Side-chain requirements of a nanobody against a Bacteroidota C-terminal sorting domain

A lysine on a β-strand gives this site its character, placing a positive charge beside a patch of nonpolar side chains and a proline-containing loop. The target is a secretion system C-terminal sorting domain-containing protein from unclassified Bacteroidota, possibly one domain of the full protein, and the binder is a 113-residue nanobody (VHH). All structures and binding effects here are computed, and none is measured.

Target sequence: MIVHPNPASSMLFVKLPGGLNALEIRITDIMGKHIQTISPQAAFSELSFPIQLENGLYFIEALNKTSILARQKIMIVK

Starting nanobody sequence: DVQLVESGGGLVQPGGSLRLSCAASESIFSVDFMAWYRQGPGEQRELVAVINSGGSTNYADSVKGRFTISRDNAKNMVYLLMSNLRPEDTAVYYCNRDAKDPWGQGTQVTVSS

Numbering is sequential along each chain and follows no antibody scheme. In the starting model, binder D32 (CDR1) and D98 (CDR3) form salt bridges with that lysine, target K73. Binder F33, L47 and V50 cover the patch around target M75 and V77, while binder N52 and N58 hydrogen-bond to the backbone of the target loop at N6 and P7. Each round makes substitutions in the working design, meaning the best design so far, and is judged against it.

Round 1. The substitutions are F33→I/N52→I/Y59→V. Binder F33, in CDR1, lies against target N6, L57, K73, I74 and M75. In CDR2, N52 hydrogen-bonds to the target N6 backbone and Y59 grazes target V77 and K78. As long as this set is included, the binder is predicted to fall far short of the working design. No reliable pose emerges, and the set is dropped. Isoleucine lacks both the broad face of a phenyl ring and the hydrogen-bonding amide of asparagine, so either loss could be responsible, as could the change at 59.

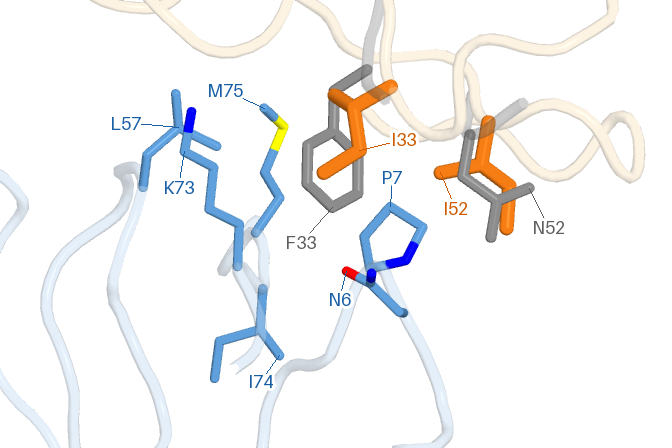
F33→I and N52→I near target N6, P7, K73 and M75, with old side chains in gray, new ones in orange and target residues in blue. Only one of the repeated predictions is pictured each time, with dashes for its possible hydrogen bonds; some don't hold up in repeat predictions, and the text doesn't count them.

Round 2. In F33→T/N58→L/Y59→K, positions 33 and 59 change together with CDR2 residue N58, which hydrogen-bonds to the target P7 backbone and rests against P7 and V77. The calculation calls this combination a heavy loser for binding the target, and it is discarded. The variant has no dependable placement. Threonine would cover less of the nonpolar patch, leucine cannot make the hydrogen bond, and lysine brings like charge toward target K78, but these effects are not separated here.

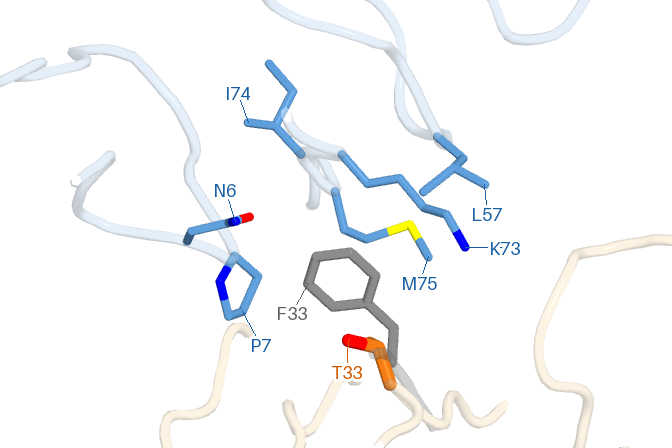
F33→T, overlaid on the earlier pose, with target N6, L57, K73, I74 and M75.

Round 3. V31→T alters a CDR1 residue that has no persistent contact with the target. The mutant is expected to bind about as the working design does, and V31 is retained. T31 also stays clear of the target. Exchanging a methyl for a hydroxyl preserves the branched shape, and probably matters little away from the interface.

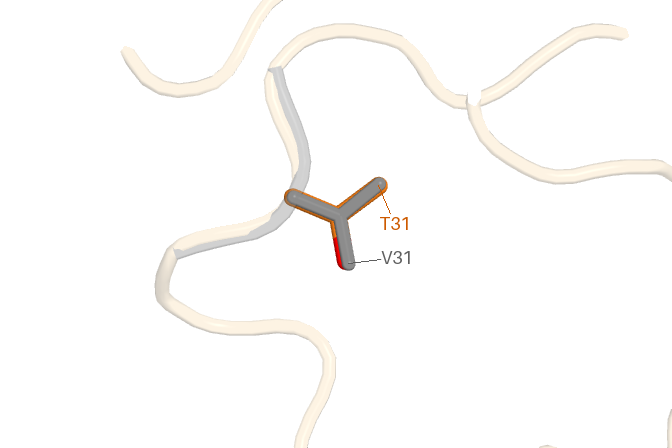
V31→T, with no target residue near enough to be drawn.

Round 4. S30→G/D98→E/K100→Q combines changes in CDR1 and CDR3. Binder D98 forms a salt bridge with target K73, whereas S30 and K100 make no lasting contact. Against the target, this variant is predicted to perform better than the working design, and all three substitutions are carried forward. E98 keeps the salt bridge and also packs against target L57, while G30 and Q100 remain out of contact. The extra methylene of glutamate may let it serve the lysine and the leucine together, although this round alone cannot assign the gain.

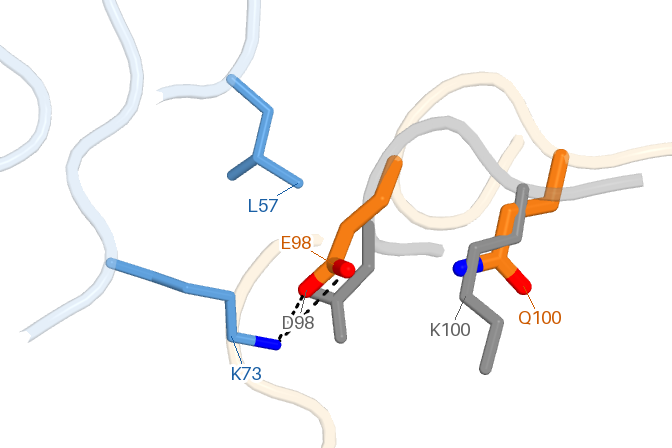
D98→E and K100→Q with target L57 and K73.

Round 5. E98→S replaces the CDR3 glutamate that touches target L57 and pairs with K73. With serine included, the binder is predicted to underperform the working design by a wide margin, so E98 stays. No credible complex is obtained. Serine is short and uncharged, and presumably gives up both the ion pair and the nonpolar contact.

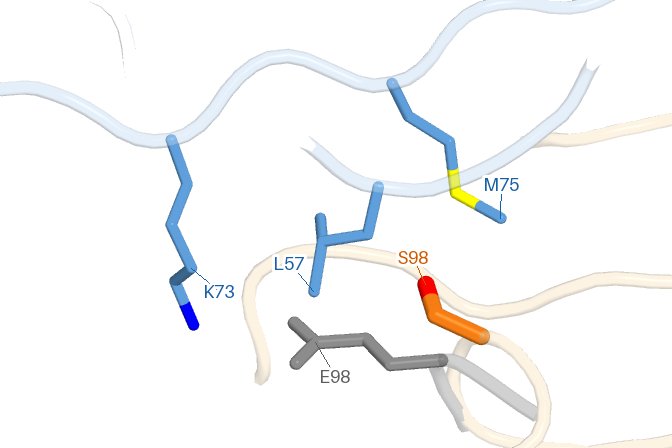
E98→S, placed on the earlier pose, with target L57, K73 and M75.

Round 6. N52→W changes only the CDR2 asparagine that hydrogen-bonds to the backbone of target N6. The prediction marks it as a major loss for binding, and it is not kept. The model cannot position the variant with confidence. A bulky indole is unlikely to reproduce the geometry of a small amide against the loop, and may also crowd it. Failure to keep that hydrogen bond would fit the isoleucine variant of round 1 as well.

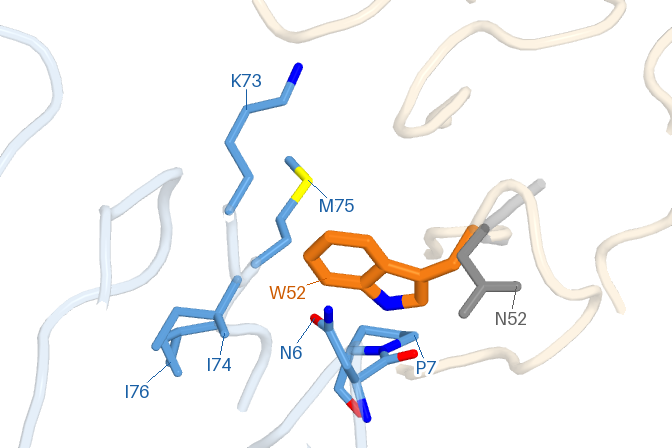
N52→W, overlaid on the earlier pose, with target N6, P7, I74 and M75.

Round 7. E98→D shortens the side chain that contacts target L57 and K73, keeping its charge. The mutant is expected to bind less avidly than the working design, and E98 is again retained. D98 still packs against L57 but loses the salt bridge. Aspartate does make that bridge in the starting design, so its reach appears marginal and may depend on the surrounding loop. Because G30 and Q100 are unchanged, this comparison supports a contribution from glutamate to the gain in round 4.

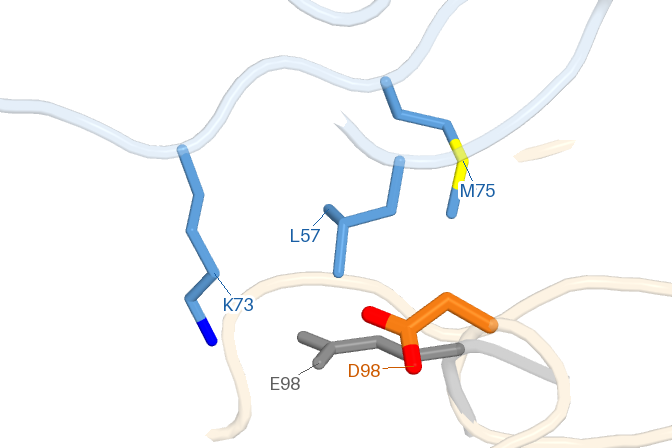
E98→D with target L57, K73 and M75.

Round 8. V50→L enlarges a CDR2 residue seated against target P7, M75 and V77. In the calculation, the variant performs far worse than the working design, and V50 stays. No well-defined pose is found. Both residues are nonpolar, which points to shape as the cause: compact valine seems to fit a space where the longer leucine would push the surfaces apart.

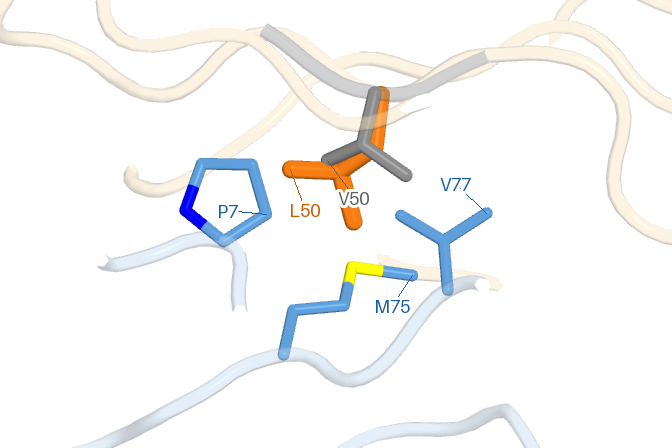
V50→L, placed on the earlier pose, with target P7, M75 and V77.

Round 9. F33→D/T57→N/Y59→S replaces the ring lying on target L57, M75 and their neighbours, along with two CDR2 residues at the rim. Binder T57 brushes target P7, and Y59 brushes V77 and K78. With these changes included, predicted binding falls far below that of the working design, and they are rejected. The binding mode is left unresolved. Burying a carboxylate on a largely nonpolar patch is probably costly even with target K73 nearby, though the rim changes may contribute.

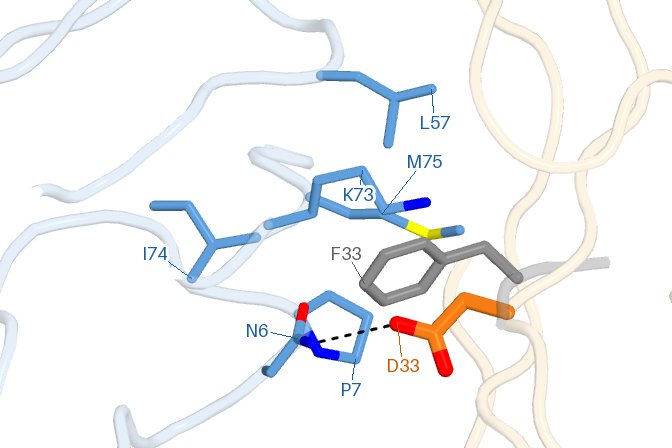
F33→D with target N6, L57, K73, I74 and M75.

Round 10. D32→A/Y59→H/E98→D alters both binder partners of target K73, as well as the tyrosine lightly touching V77 and K78. D32 packs against the lysine in addition to pairing with it, and E98 also contacts target L57. The model rates the set a severe loser for binding, so it is set aside. It yields no trustworthy pose. Alanine removes one carboxylate and round 7 suggests that D98 holds the lysine poorly, so K73 may be left unpaired. The effect of H59 is unknown.

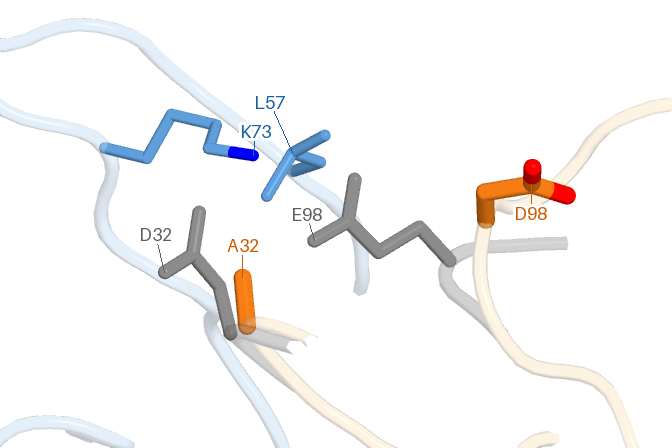
E98→D and D32→A, overlaid on the earlier pose, with target L57 and K73.

Round 11. N58→L is now made alone, at the CDR2 residue that hydrogen-bonds to the target P7 backbone and packs against P7 and V77. The mutant is expected to bind much less avidly than the working design, and N58 is kept. Its placement on the target is uncertain. Leucine is close to asparagine in size but has no polar group, suggesting that nonpolar contact cannot replace the backbone hydrogen bond. This substitution could by itself account for round 2.

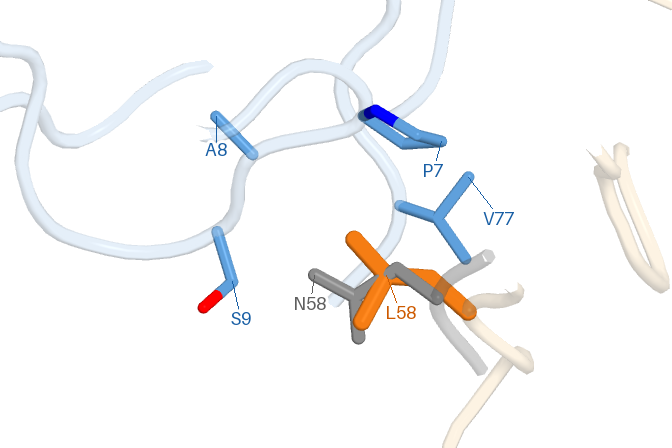
N58→L with target P7, A8, S9 and V77.

Round 12. D32→N/F33→Y/N58→F changes the CDR1 partner of target K73, the adjacent ring on the L57 and M75 patch, and the amide bonded to the P7 backbone. Against the target, the variant is predicted to perform far worse than the working design and is not adopted. No convincing pose results. N32 lacks the charge for a salt bridge, F58 lacks a side-chain hydrogen-bonding group, and Y33 adds a hydroxyl to a closely packed position. Any of these might explain the loss.

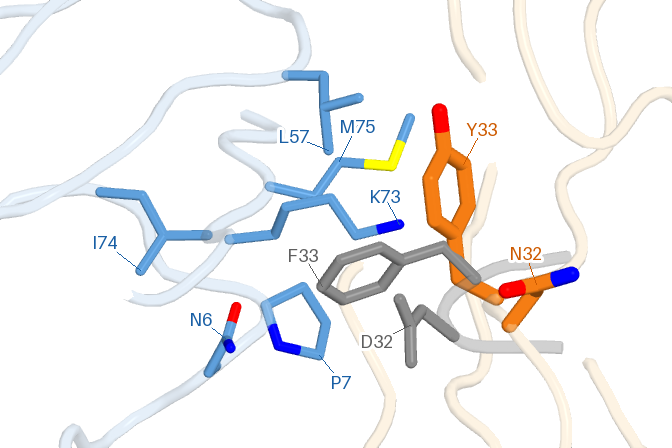
F33→Y and D32→N, placed on the earlier pose, with target N6, L57, K73 and M75.

Round 13. D32→Y/F33→Y/S56→M again alters the CDR1 pair that contacts target K73, this time with a CDR2 serine that only skims target N6 and P7. As long as these substitutions are present, the binder is predicted to trail the working design badly, and none is carried forward. The complex cannot be modelled reliably. Tyrosine at 32 trades a compact negative charge for a large neutral ring, a plausible cause that cannot be disentangled from Y33 or M56.

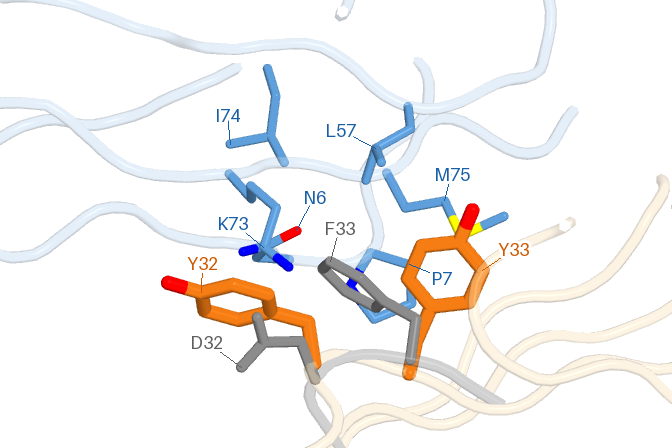
F33→Y and D32→Y, overlaid on the earlier pose, with target N6, L57, K73 and I74.

Round 14. V50→L/T57→D/N58→Y lies entirely in CDR2. Binder V50 packs against target P7, M75 and V77, T57 just reaches P7, and N58 bonds to the P7 backbone and touches V77. The computed verdict is a large loss of binding, and the working design stands. No firm pose is available. L50 is already poorly tolerated alone, and Y58 removes the amide implicated in round 11, so little can be inferred about D57.

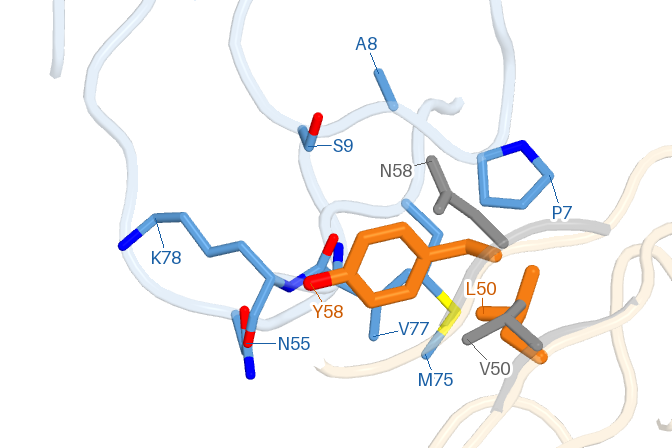
N58→Y and V50→L, placed on the earlier pose, with target P7, A8, M75 and V77.

Round 15. A99→G removes a methyl group from the CDR3 residue next to E98, a position with no stable target contact. The mutant is expected to bind more avidly than the working design, and G99 is carried forward. The glycine makes only a marginal contact with target M75, too little to explain the gain. Its greater backbone freedom may help CDR3 settle against the target, but this is conjecture.

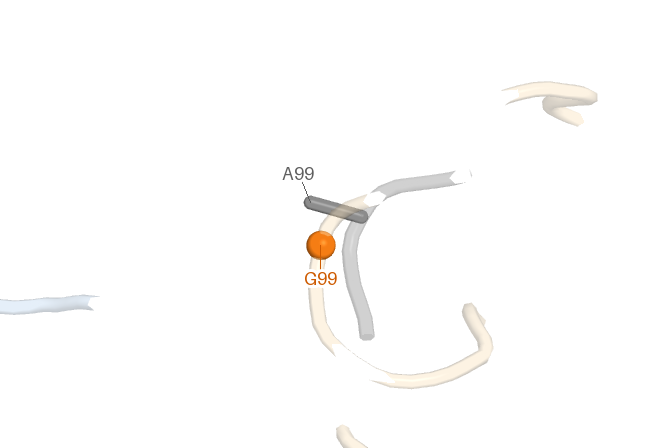
A99→G, with no target residue close enough to appear.

Round 16. D32→Q replaces only the CDR1 aspartate that packs against target K73 and forms a salt bridge with it. The variant is predicted to perform far worse than the working design, and D32 stays. It gives no confidently docked structure. Glutamine is polar but longer and neutral, so hydrogen bonding alone appears insufficient here, even with E98 present. Loss of charge is also common to the alanine, asparagine and tyrosine variants at this position.

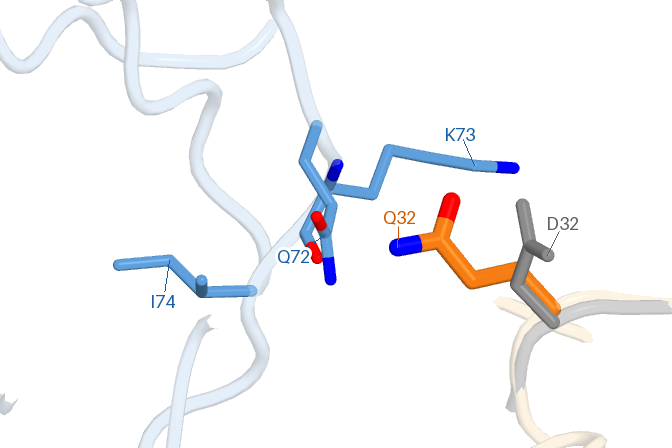
D32→Q, overlaid on the earlier pose, with target Q72, K73 and I74.

Round 17. D32→L/F33→Y/Y59→A changes the aspartate paired with target K73, the ring covering L57 and M75, and the tyrosine at the edge of V77 and K78. With this set included, the binder is predicted to underperform the working design greatly, and the set is discarded. Its pose is indeterminate. Leucine cannot pair with the lysine, which may suffice to explain the result. Y33 appears only alongside a loss of D32, so its own effect remains open.

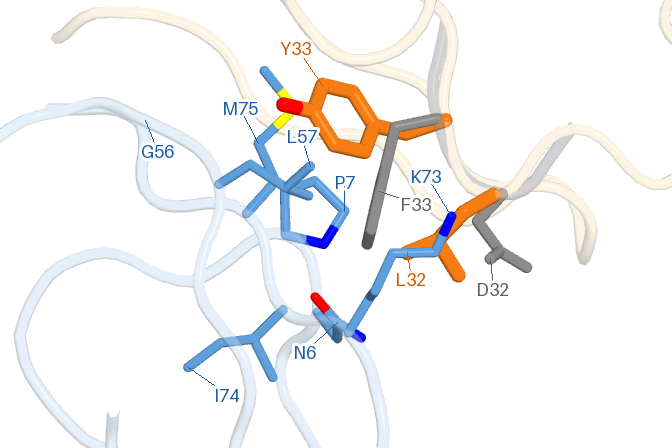
F33→Y and D32→L, placed on the earlier pose, with target N6, L57, K73 and M75.

The best design overall is that of round 15, which carries S30→G/D98→E/A99→G/K100→Q. It is predicted to bind far better than the starting nanobody, with moderate confidence in the modelled interface. The starting contacts persist, while binder E98 adds target L57 and framework residue L47 touches target N55 as well as M75 and V77.

Final nanobody sequence: DVQLVESGGGLVQPGGSLRLSCAASESIFGVDFMAWYRQGPGEQRELVAVINSGGSTNYADSVKGRFTISRDNAKNMVYLLMSNLRPEDTAVYYCNREGQDPWGQGTQVTVSS

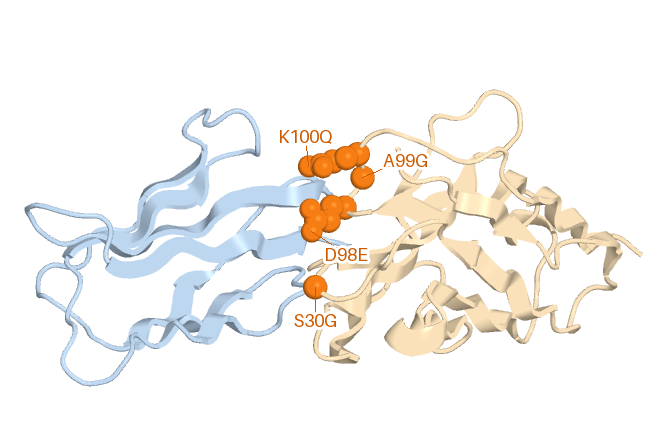
The final complex, with the target in pale blue, the binder in pale orange and side chains that differ from the start as orange spheres.

For this target, the predictions favor two acidic binder residues around target K73: aspartate at 32 and glutamate at 98, where the longer chain holds the salt bridge while touching target L57. They favor asparagines at binder 52 and 58 for the backbone of target N6 and P7, and a compact valine at 50 against target P7, M75 and V77. Binder F33 and L47 complete the nonpolar cover. Every variant lacking F33 fares poorly, although it is never changed alone, and L47 is untested. Glycine is preferred to alanine at binder 99, position 31 tolerates threonine, and the individual effects of 30, 56, 57, 59 and 100 are unresolved. The changes to avoid, on these predictions, are neutralizing either acid, shortening E98, enlarging V50, and replacing either CDR2 asparagine with a nonpolar or aromatic side chain.